# Designing a minibinder for ribosomal protein uL6m

The target is large ribosomal subunit protein uL6m from Saccharomycetales.

Target sequence: MSFIQRRLLSQTLFLRSQVGSLPLYISPEVQVSINALSMPRIIRKGRTSMNISQNITVKGPKGELSVEVPDFLHLDKDEKHGKINVTVQNSEDKHQRSMWGTVRSLINNHIIGVTEGHLAVLRFVGTGYRAQLENDGKFVNVKVGASIKQGLDVPEGIVVKTPAPTSLIIEGCNKQQVLLFAAKLRKFHPPEPYKGKGIYVNDETIKLKDKKIK

Starting binder sequence: MTEEEIYDLLDKFAEEEGDDPNMDDDEIQNMVLKFILQNPGVSLDEFTYLLYYFRLYYLDKYQ

Backbone model:
Amino acid sequence: MSFIQRRLLSQTLFLRSQVGSLPLYISPEVQVSINALSMPRIIRKGRTSMNISQNITVKGPKGELSVEVPDFLHLDKDEKHGKINVTVQNSEDKHQRSMWGTVRSLINNHIIGVTEGHLAVLRFVGTGYRAQLENDGKFVNVKVGASIKQGLDVPEGIVVKTPAPTSLIIEGCNKQQVLLFAAKLRKFHPPEPYKGKGIYVNDETIKLKDKKIK
Amino acid sequence: MTEEEIYDLLDKFAEEEGDDPNMDDDEIQNMVLKFILQNPGVSLDEFTYLLYYFRLYYLDKYQ
């Protein structure tokens, strides 16, 4: 029995998202297209199945990204006004509403990613804590008090910069890839609750424990 | 991760962070980031999957 099922007792509130009513705005240098997949597949999401049958491609000056979507998801393009509406076949179905929000959010992030790019900023807090780029920027060495060498290879599509020893900038077109790489680096030393030492992502803050002197 | 494991982690995460039925899309993405920071072993495909599950979780809760 999941805790989620017990929390479904409150059905008086409506989510703020409005399916099919929130257009995405595209700049002239971005092309968004949707094409059938050559090899559609059926996947299970919860108690429902979805036919993943279409590929949405977002192409811009910095690159090209894609997302595979179910057969019930549609794009209504208004190229004259630079708008795209994401719609679904049945807006009363919670699985389709959830997929609508997910796909809309991913397309928006891809539009921004292929034009402006996405970034994450890591802050190294603690005496001697820092990042060093090695292997011509292809490996991030993480110095956070460990006696062993720690770090990660920089994946394709990601560029890393160190404007200062205690600051690391992660850039890329795919926002999820950028954030995931940031999270993996943070795992080497998450912020600790007594002195606040560790690796912070973006505007992350922590609450220090009242009993740190114990 | 299995679907059951994801929902169990979401239940635990929601208890710790609290529920807000009025979260917009940006707030949902920030909650998913917080979840990923606590569970960084997920893949890129799983990150996309979590965006879907977070929205489904709140729709199930407040529908």

All structures and binding effects described here are computed rather than measured.

## 1. Tyr53 to Met

Binder Tyr53, in helix 3, only grazes target Lys45 and Gly46. In the Met variant, the binder's predicted hold on the target is stronger, and this becomes the running best. Met53 makes no lasting contact, so the gain may instead reflect an accompanying shift in the binder's placement.

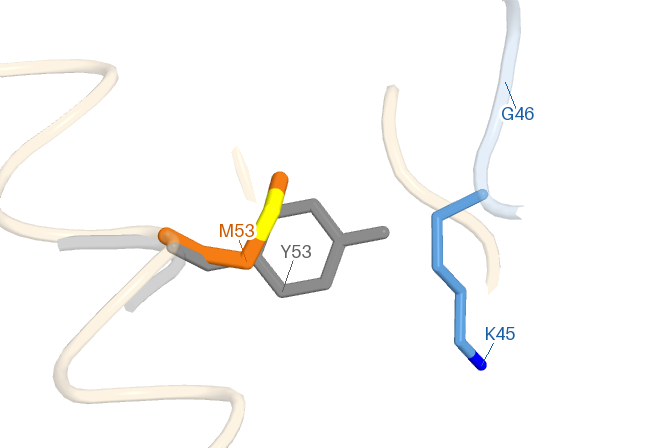
Tyr53 to Met, with the old side chain gray, the new one orange, and target Lys45 and Gly46 blue. These views use one predicted model apiece and draw its polar contacts as dashes; the text goes by what most predictions agree on, which may be fewer bonds.

## 2. Tyr52 to Lys

Binder Tyr52, in helix 3, rests against target Met50, His95, Ser98 and Met99, hydrogen bonds to His95, and has backbone hydrogen bonds with Ser98 and Thr102. Per the model, binding after replacement by Lys moves downward, so Tyr stays. Lys keeps only Met50 and Ser98, and binder Glu3 loses its bond to target Gly46. A flexible, charged chain probably fits here less well than a ring.

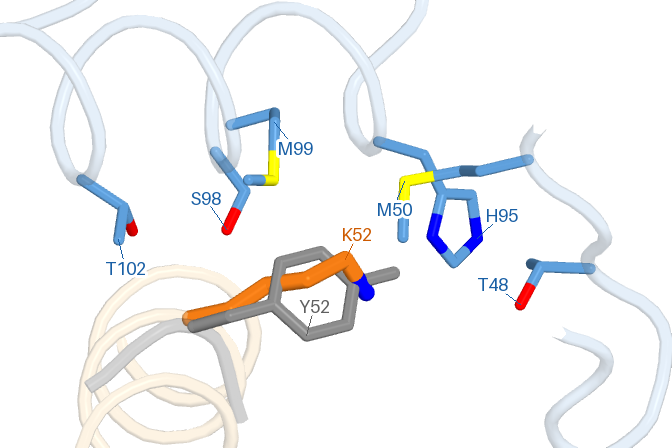
Tyr52 to Lys, with target Met50, His95, Ser98, Met99 and Thr102.

## 3. Leu59 to Phe

Binder Leu59, in helix 3, lies against target Lys94 and Ser98. For predicted binding, replacement by Phe is neutral, and Leu stays. The ring trades target Ser98 for Arg97 while hydrogen bonds form and break elsewhere, changes that may cancel out.

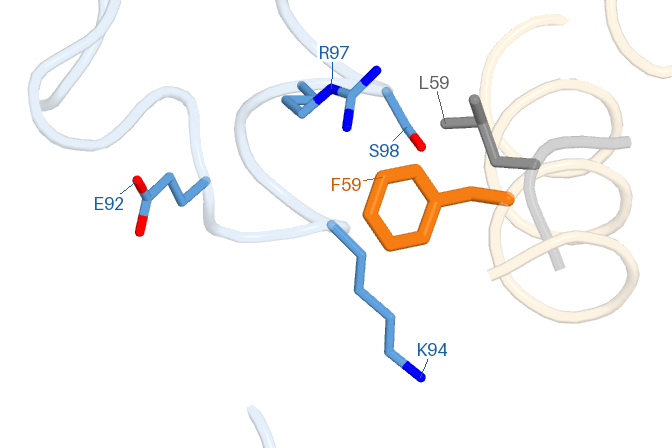
Leu59 to Phe, with target Lys94, Arg97 and Ser98.

## 4. Gln29 to Glu and Val42 to Gln

Binder Gln29, in helix 2, hydrogen bonds to target Asn109, while loop residue Val42 brushes target Leu180 and Lys184. In this variant, the modelled bond with the target is stronger than in the running best, and both replacements carry forward.

Glu29 keeps the Asn109 bond and adds a hydrogen bond to target Gln176 and a salt bridge with Lys175. Gln42 remains peripheral. The charge pair is a plausible cause, but the variant does not separate the two replacements.

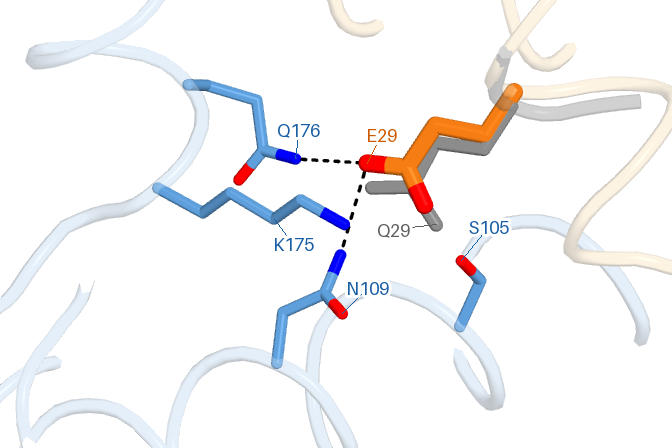
Gln29 to Glu, with target Asn109, Lys175 and Gln176.

## 5. Glu29 to Ser

Binder Glu29 links helix 2 to target Asn109, Lys175 and Gln176. With Ser here, the binder's computed hold is weaker, so Glu stays. Ser loses these partners and only skims target Ser105, suggesting that the site needs Glu's reach, its charge, or both.

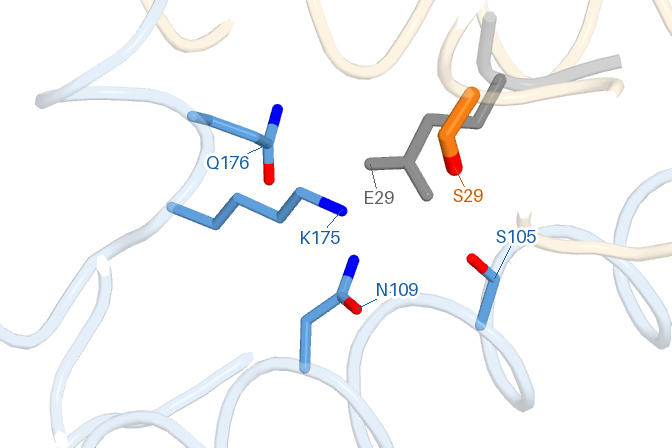
Glu29 to Ser, with target Ser105, Asn109, Lys175 and Gln176.

## 6. Ile36 to Val and Pro40 to Asn

Binder Ile36, in helix 2, just reaches target Ala183, and loop residue Pro40 sits against target Ala183 and Lys187. Per the model, binding after both replacements moves neither up nor down, and neither is kept. The binder shifts, Val36 has no stable contact, and Asn40 only grazes Lys187. The lost packing apparently matters little.

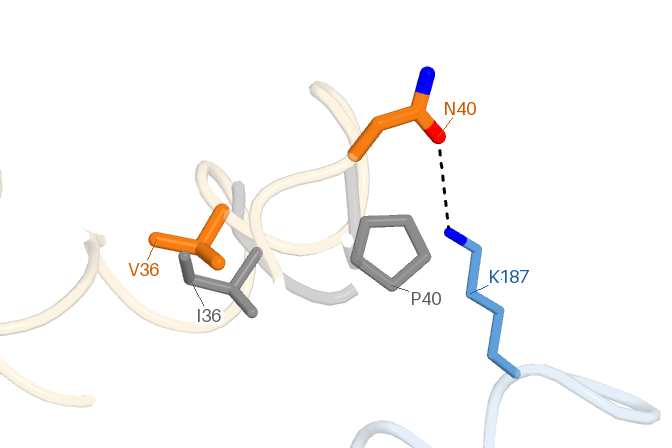
Ile36 to Val and Pro40 to Asn, with target Lys187 and the old binder overlaid on the new pose.

## 7. Gln38 to Met and Arg55 to Lys

Binder Gln38, in helix 2, brushes target Arg186, while Arg55, in helix 3, lies along target Ser98, Gly101 and Thr102. For predicted binding, the pair of replacements is detrimental and is dropped. Met38 has no persistent partner, and Lys55 touches the same residues as Arg did. The contacts neither explain the decline nor assign it to one replacement.

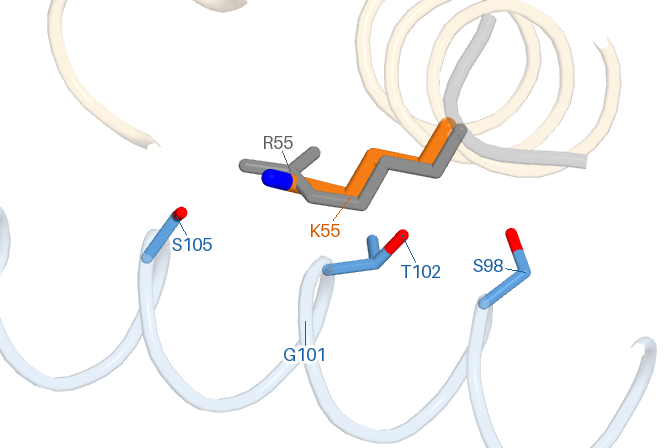
Arg55 to Lys, with target Ser98, Gly101 and Thr102.

## 8. Tyr52 to His

Binder Tyr52 still engages target Met50, His95, Ser98, Met99 and Thr102. The His variant is predicted to bind about as strongly as the running best, so Tyr stays. His loses target Met50 and Thr102 but packs against His95 and Met99 and hydrogen bonds to Ser98. Since Lys lost that packing, an aromatic ring may be what matters, though new contacts elsewhere could also compensate.

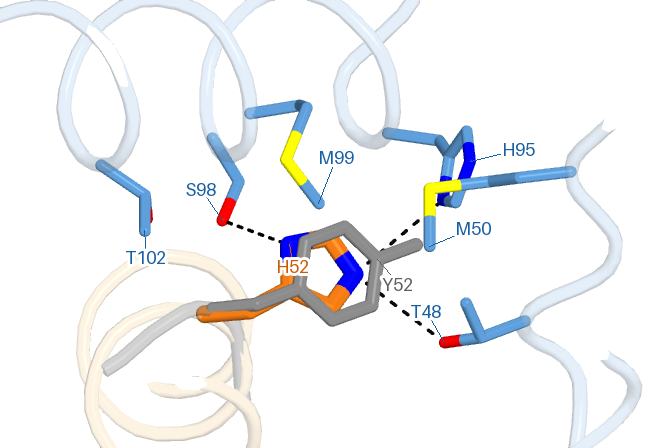
Tyr52 to His, with target Met50, His95, Ser98 and Met99.

## 9. Phe47 to Trp

Binder Phe47, in helix 3, leans on target Gln176 and Leu179. In the Trp variant, the modelled hold is essentially unchanged, and Phe stays. The larger ring also reaches target Leu180, but Phe seems to cover enough of this patch already.

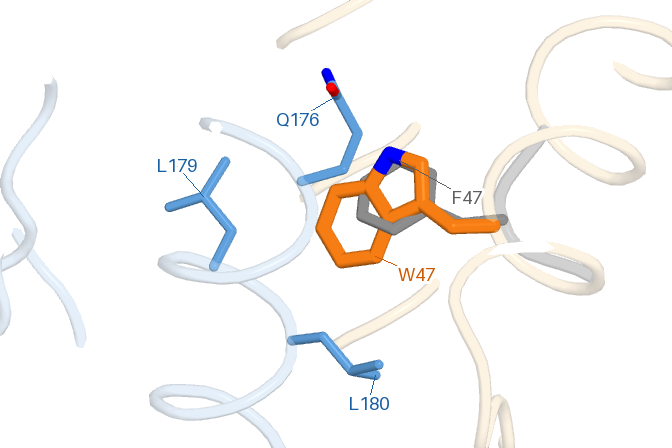
Phe47 to Trp, with target Gln176, Leu179 and Leu180.

## 10. Ile36 to Phe

Binder Ile36 makes only glancing contact with target Ala183. Computed binding after replacement by Phe stays level with the running best, which keeps Ile. Phe settles against target Leu180 and Ala183. Together with the Val variant, this suggests that size matters little here.

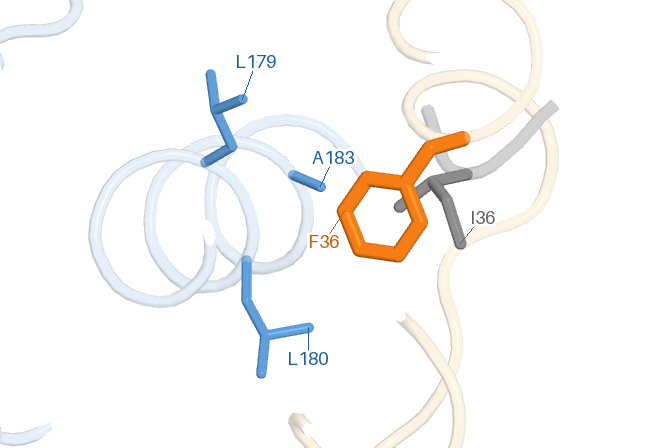
Ile36 to Phe, with target Leu179, Leu180 and Ala183.

## 11. Pro40 to Glu

Binder Pro40 meets target Ala183 and Lys187 from the loop. For expected binding, replacement by Glu is neutral and is not kept. Glu only skims Lys187 and forms no salt bridge, so a nearby opposite charge is apparently not enough.

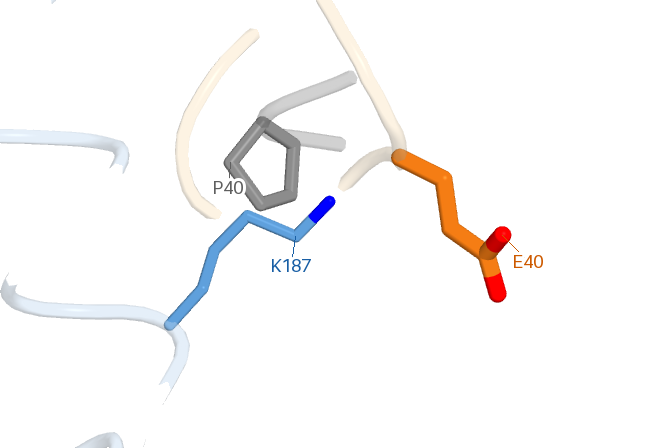
Pro40 to Glu, with target Lys187 and the old binder overlaid on the new pose.

## 12. Asn22 to Asp

Binder Asn22, in a loop, rests on target Leu13. In the Asp variant, the predicted bond is about as strong as in the running best, so Asn stays. Asp leaves Leu13 and lightly touches target Gln11, suggesting that this loop contact is dispensable.

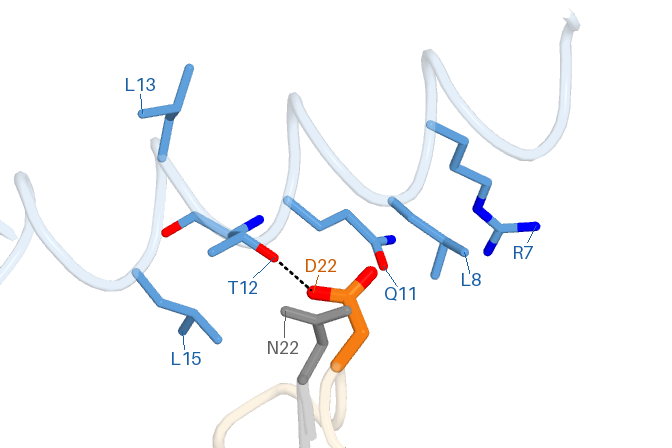
Asn22 to Asp, with target Gln11, Thr12 and Leu13.

## 13. Leu37 to Trp

Binder Leu37, in helix 2, contacts target Ala183, Arg186 and Val201, with a backbone hydrogen bond to Arg186. With Trp here, the computed hold is about the same, and Leu stays. The binder shifts, and Trp adds target Glu204 but loses the hydrogen bond, perhaps an even trade.

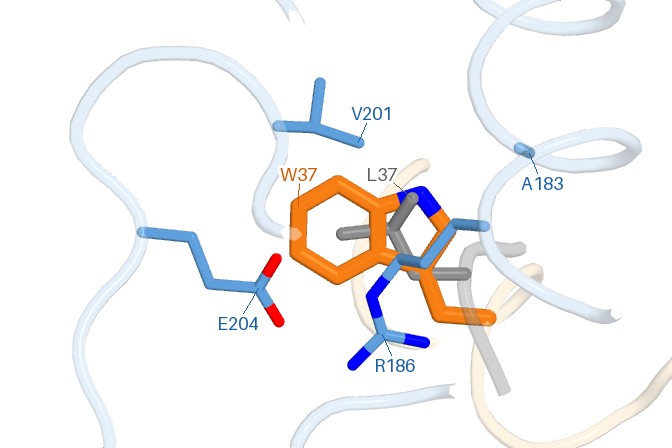
Leu37 to Trp, with target Ala183, Arg186, Val201 and Glu204.

## 14. Gln42 to Leu

Binder Gln42, in the loop before helix 3, brushes target Leu180 and Lys184. Per the model, binding after replacement by Leu moves downward, so Gln stays. Leu makes the same faint contacts, which leave the decline unexplained. This loop may prefer a polar side chain, which would also fit variant 4.

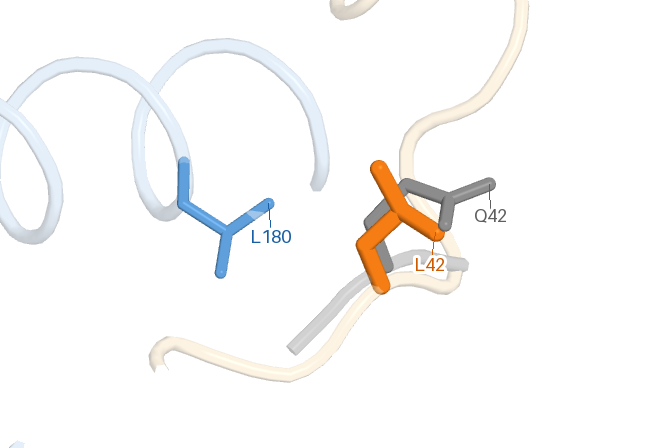
Gln42 to Leu, with target Leu180.

## 15. Thr48 to Pro

Binder Thr48, in helix 3, scarcely meets target Thr102 and Leu106. For predicted binding, replacement by Pro is beneficial, and this becomes the running best.

Pro nestles against target Leu106 and the binder repositions. Binder Asp26 gains a salt bridge with target Lys175, while binder Glu3 and Leu33 reach target Lys45 and Gln176, respectively. Binder Leu37 leaves target Arg186 and Val201, and binder Phe47 leaves target Leu179. Proline often disrupts helices, but here its nonpolar ring, the new placement, or both may help.

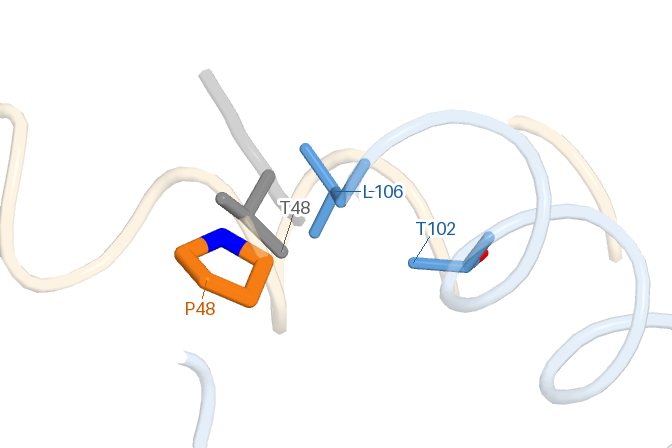
Thr48 to Pro, with target Thr102 and Leu106.

## 16. Asp25 to Glu and Leu59 to Tyr

Binder Asp25, in helix 2, grazes target Ser105, and binder Leu59 lies against target Lys94 and Ser98. This variant's modelled binding roughly matches the running best, so neither replacement is kept. Glu25 remains marginal, Tyr59 retains only Lys94, and binder Tyr52 loses its backbone bond with target Ser98. Both edited positions appear tolerant, although opposing effects could cancel.

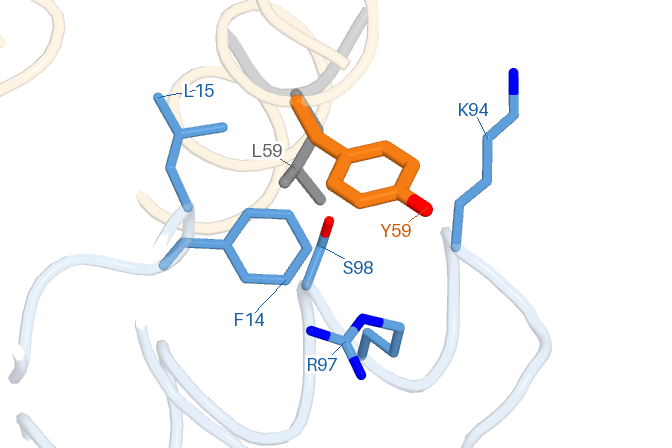
Leu59 to Tyr, with target Lys94, Arg97 and Ser98.

## What this target wants

The overall best is variant 15, which carries Gln29 to Glu, Val42 to Gln, Thr48 to Pro and Tyr53 to Met. Its predicted binding is far better than that of the starting design, and its interface is modelled with confidence.

Final binder sequence: MTEEEIYDLLDKFAEEEGDDPNMDDDEIENMVLKFILQNPGQSLDEFPYLLYMFRLYYLDKYQ

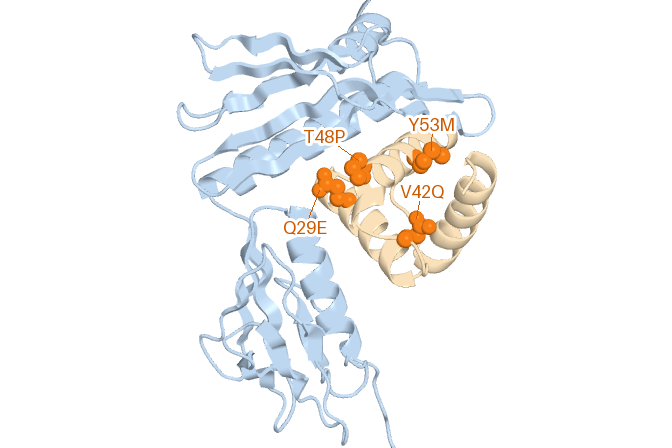
The final complex, with the target pale blue, the binder pale orange and the changed side chains as orange spheres.

The predictions favor a binder whose helix 3 follows the target from Lys94 to Leu106. Binder position 52 suits an aromatic ring against target His95 and Met99. Binder Pro48, Leu51, Arg55, Leu56 and Leu59 supply the surrounding packing, and Asp60 pairs with target Lys94.

On helix 2, they favor acidic side chains facing target Lys175, especially Glu29, which also bonds to target Ser105, Asn109 and Gln176. Nonpolar binder residues Leu33, Leu37, Leu44 and Phe47 cover the target from Gln176 to Lys184. Met53 and a polar Gln42 are favored despite little direct contact.

The predictions disfavor Lys52, Ser29, Leu42 and the combination of Met38 with Lys55 in the binder. Larger aromatic side chains at positions 36, 37, 47 and 59 bring no expected gain, even where they touch more of the target.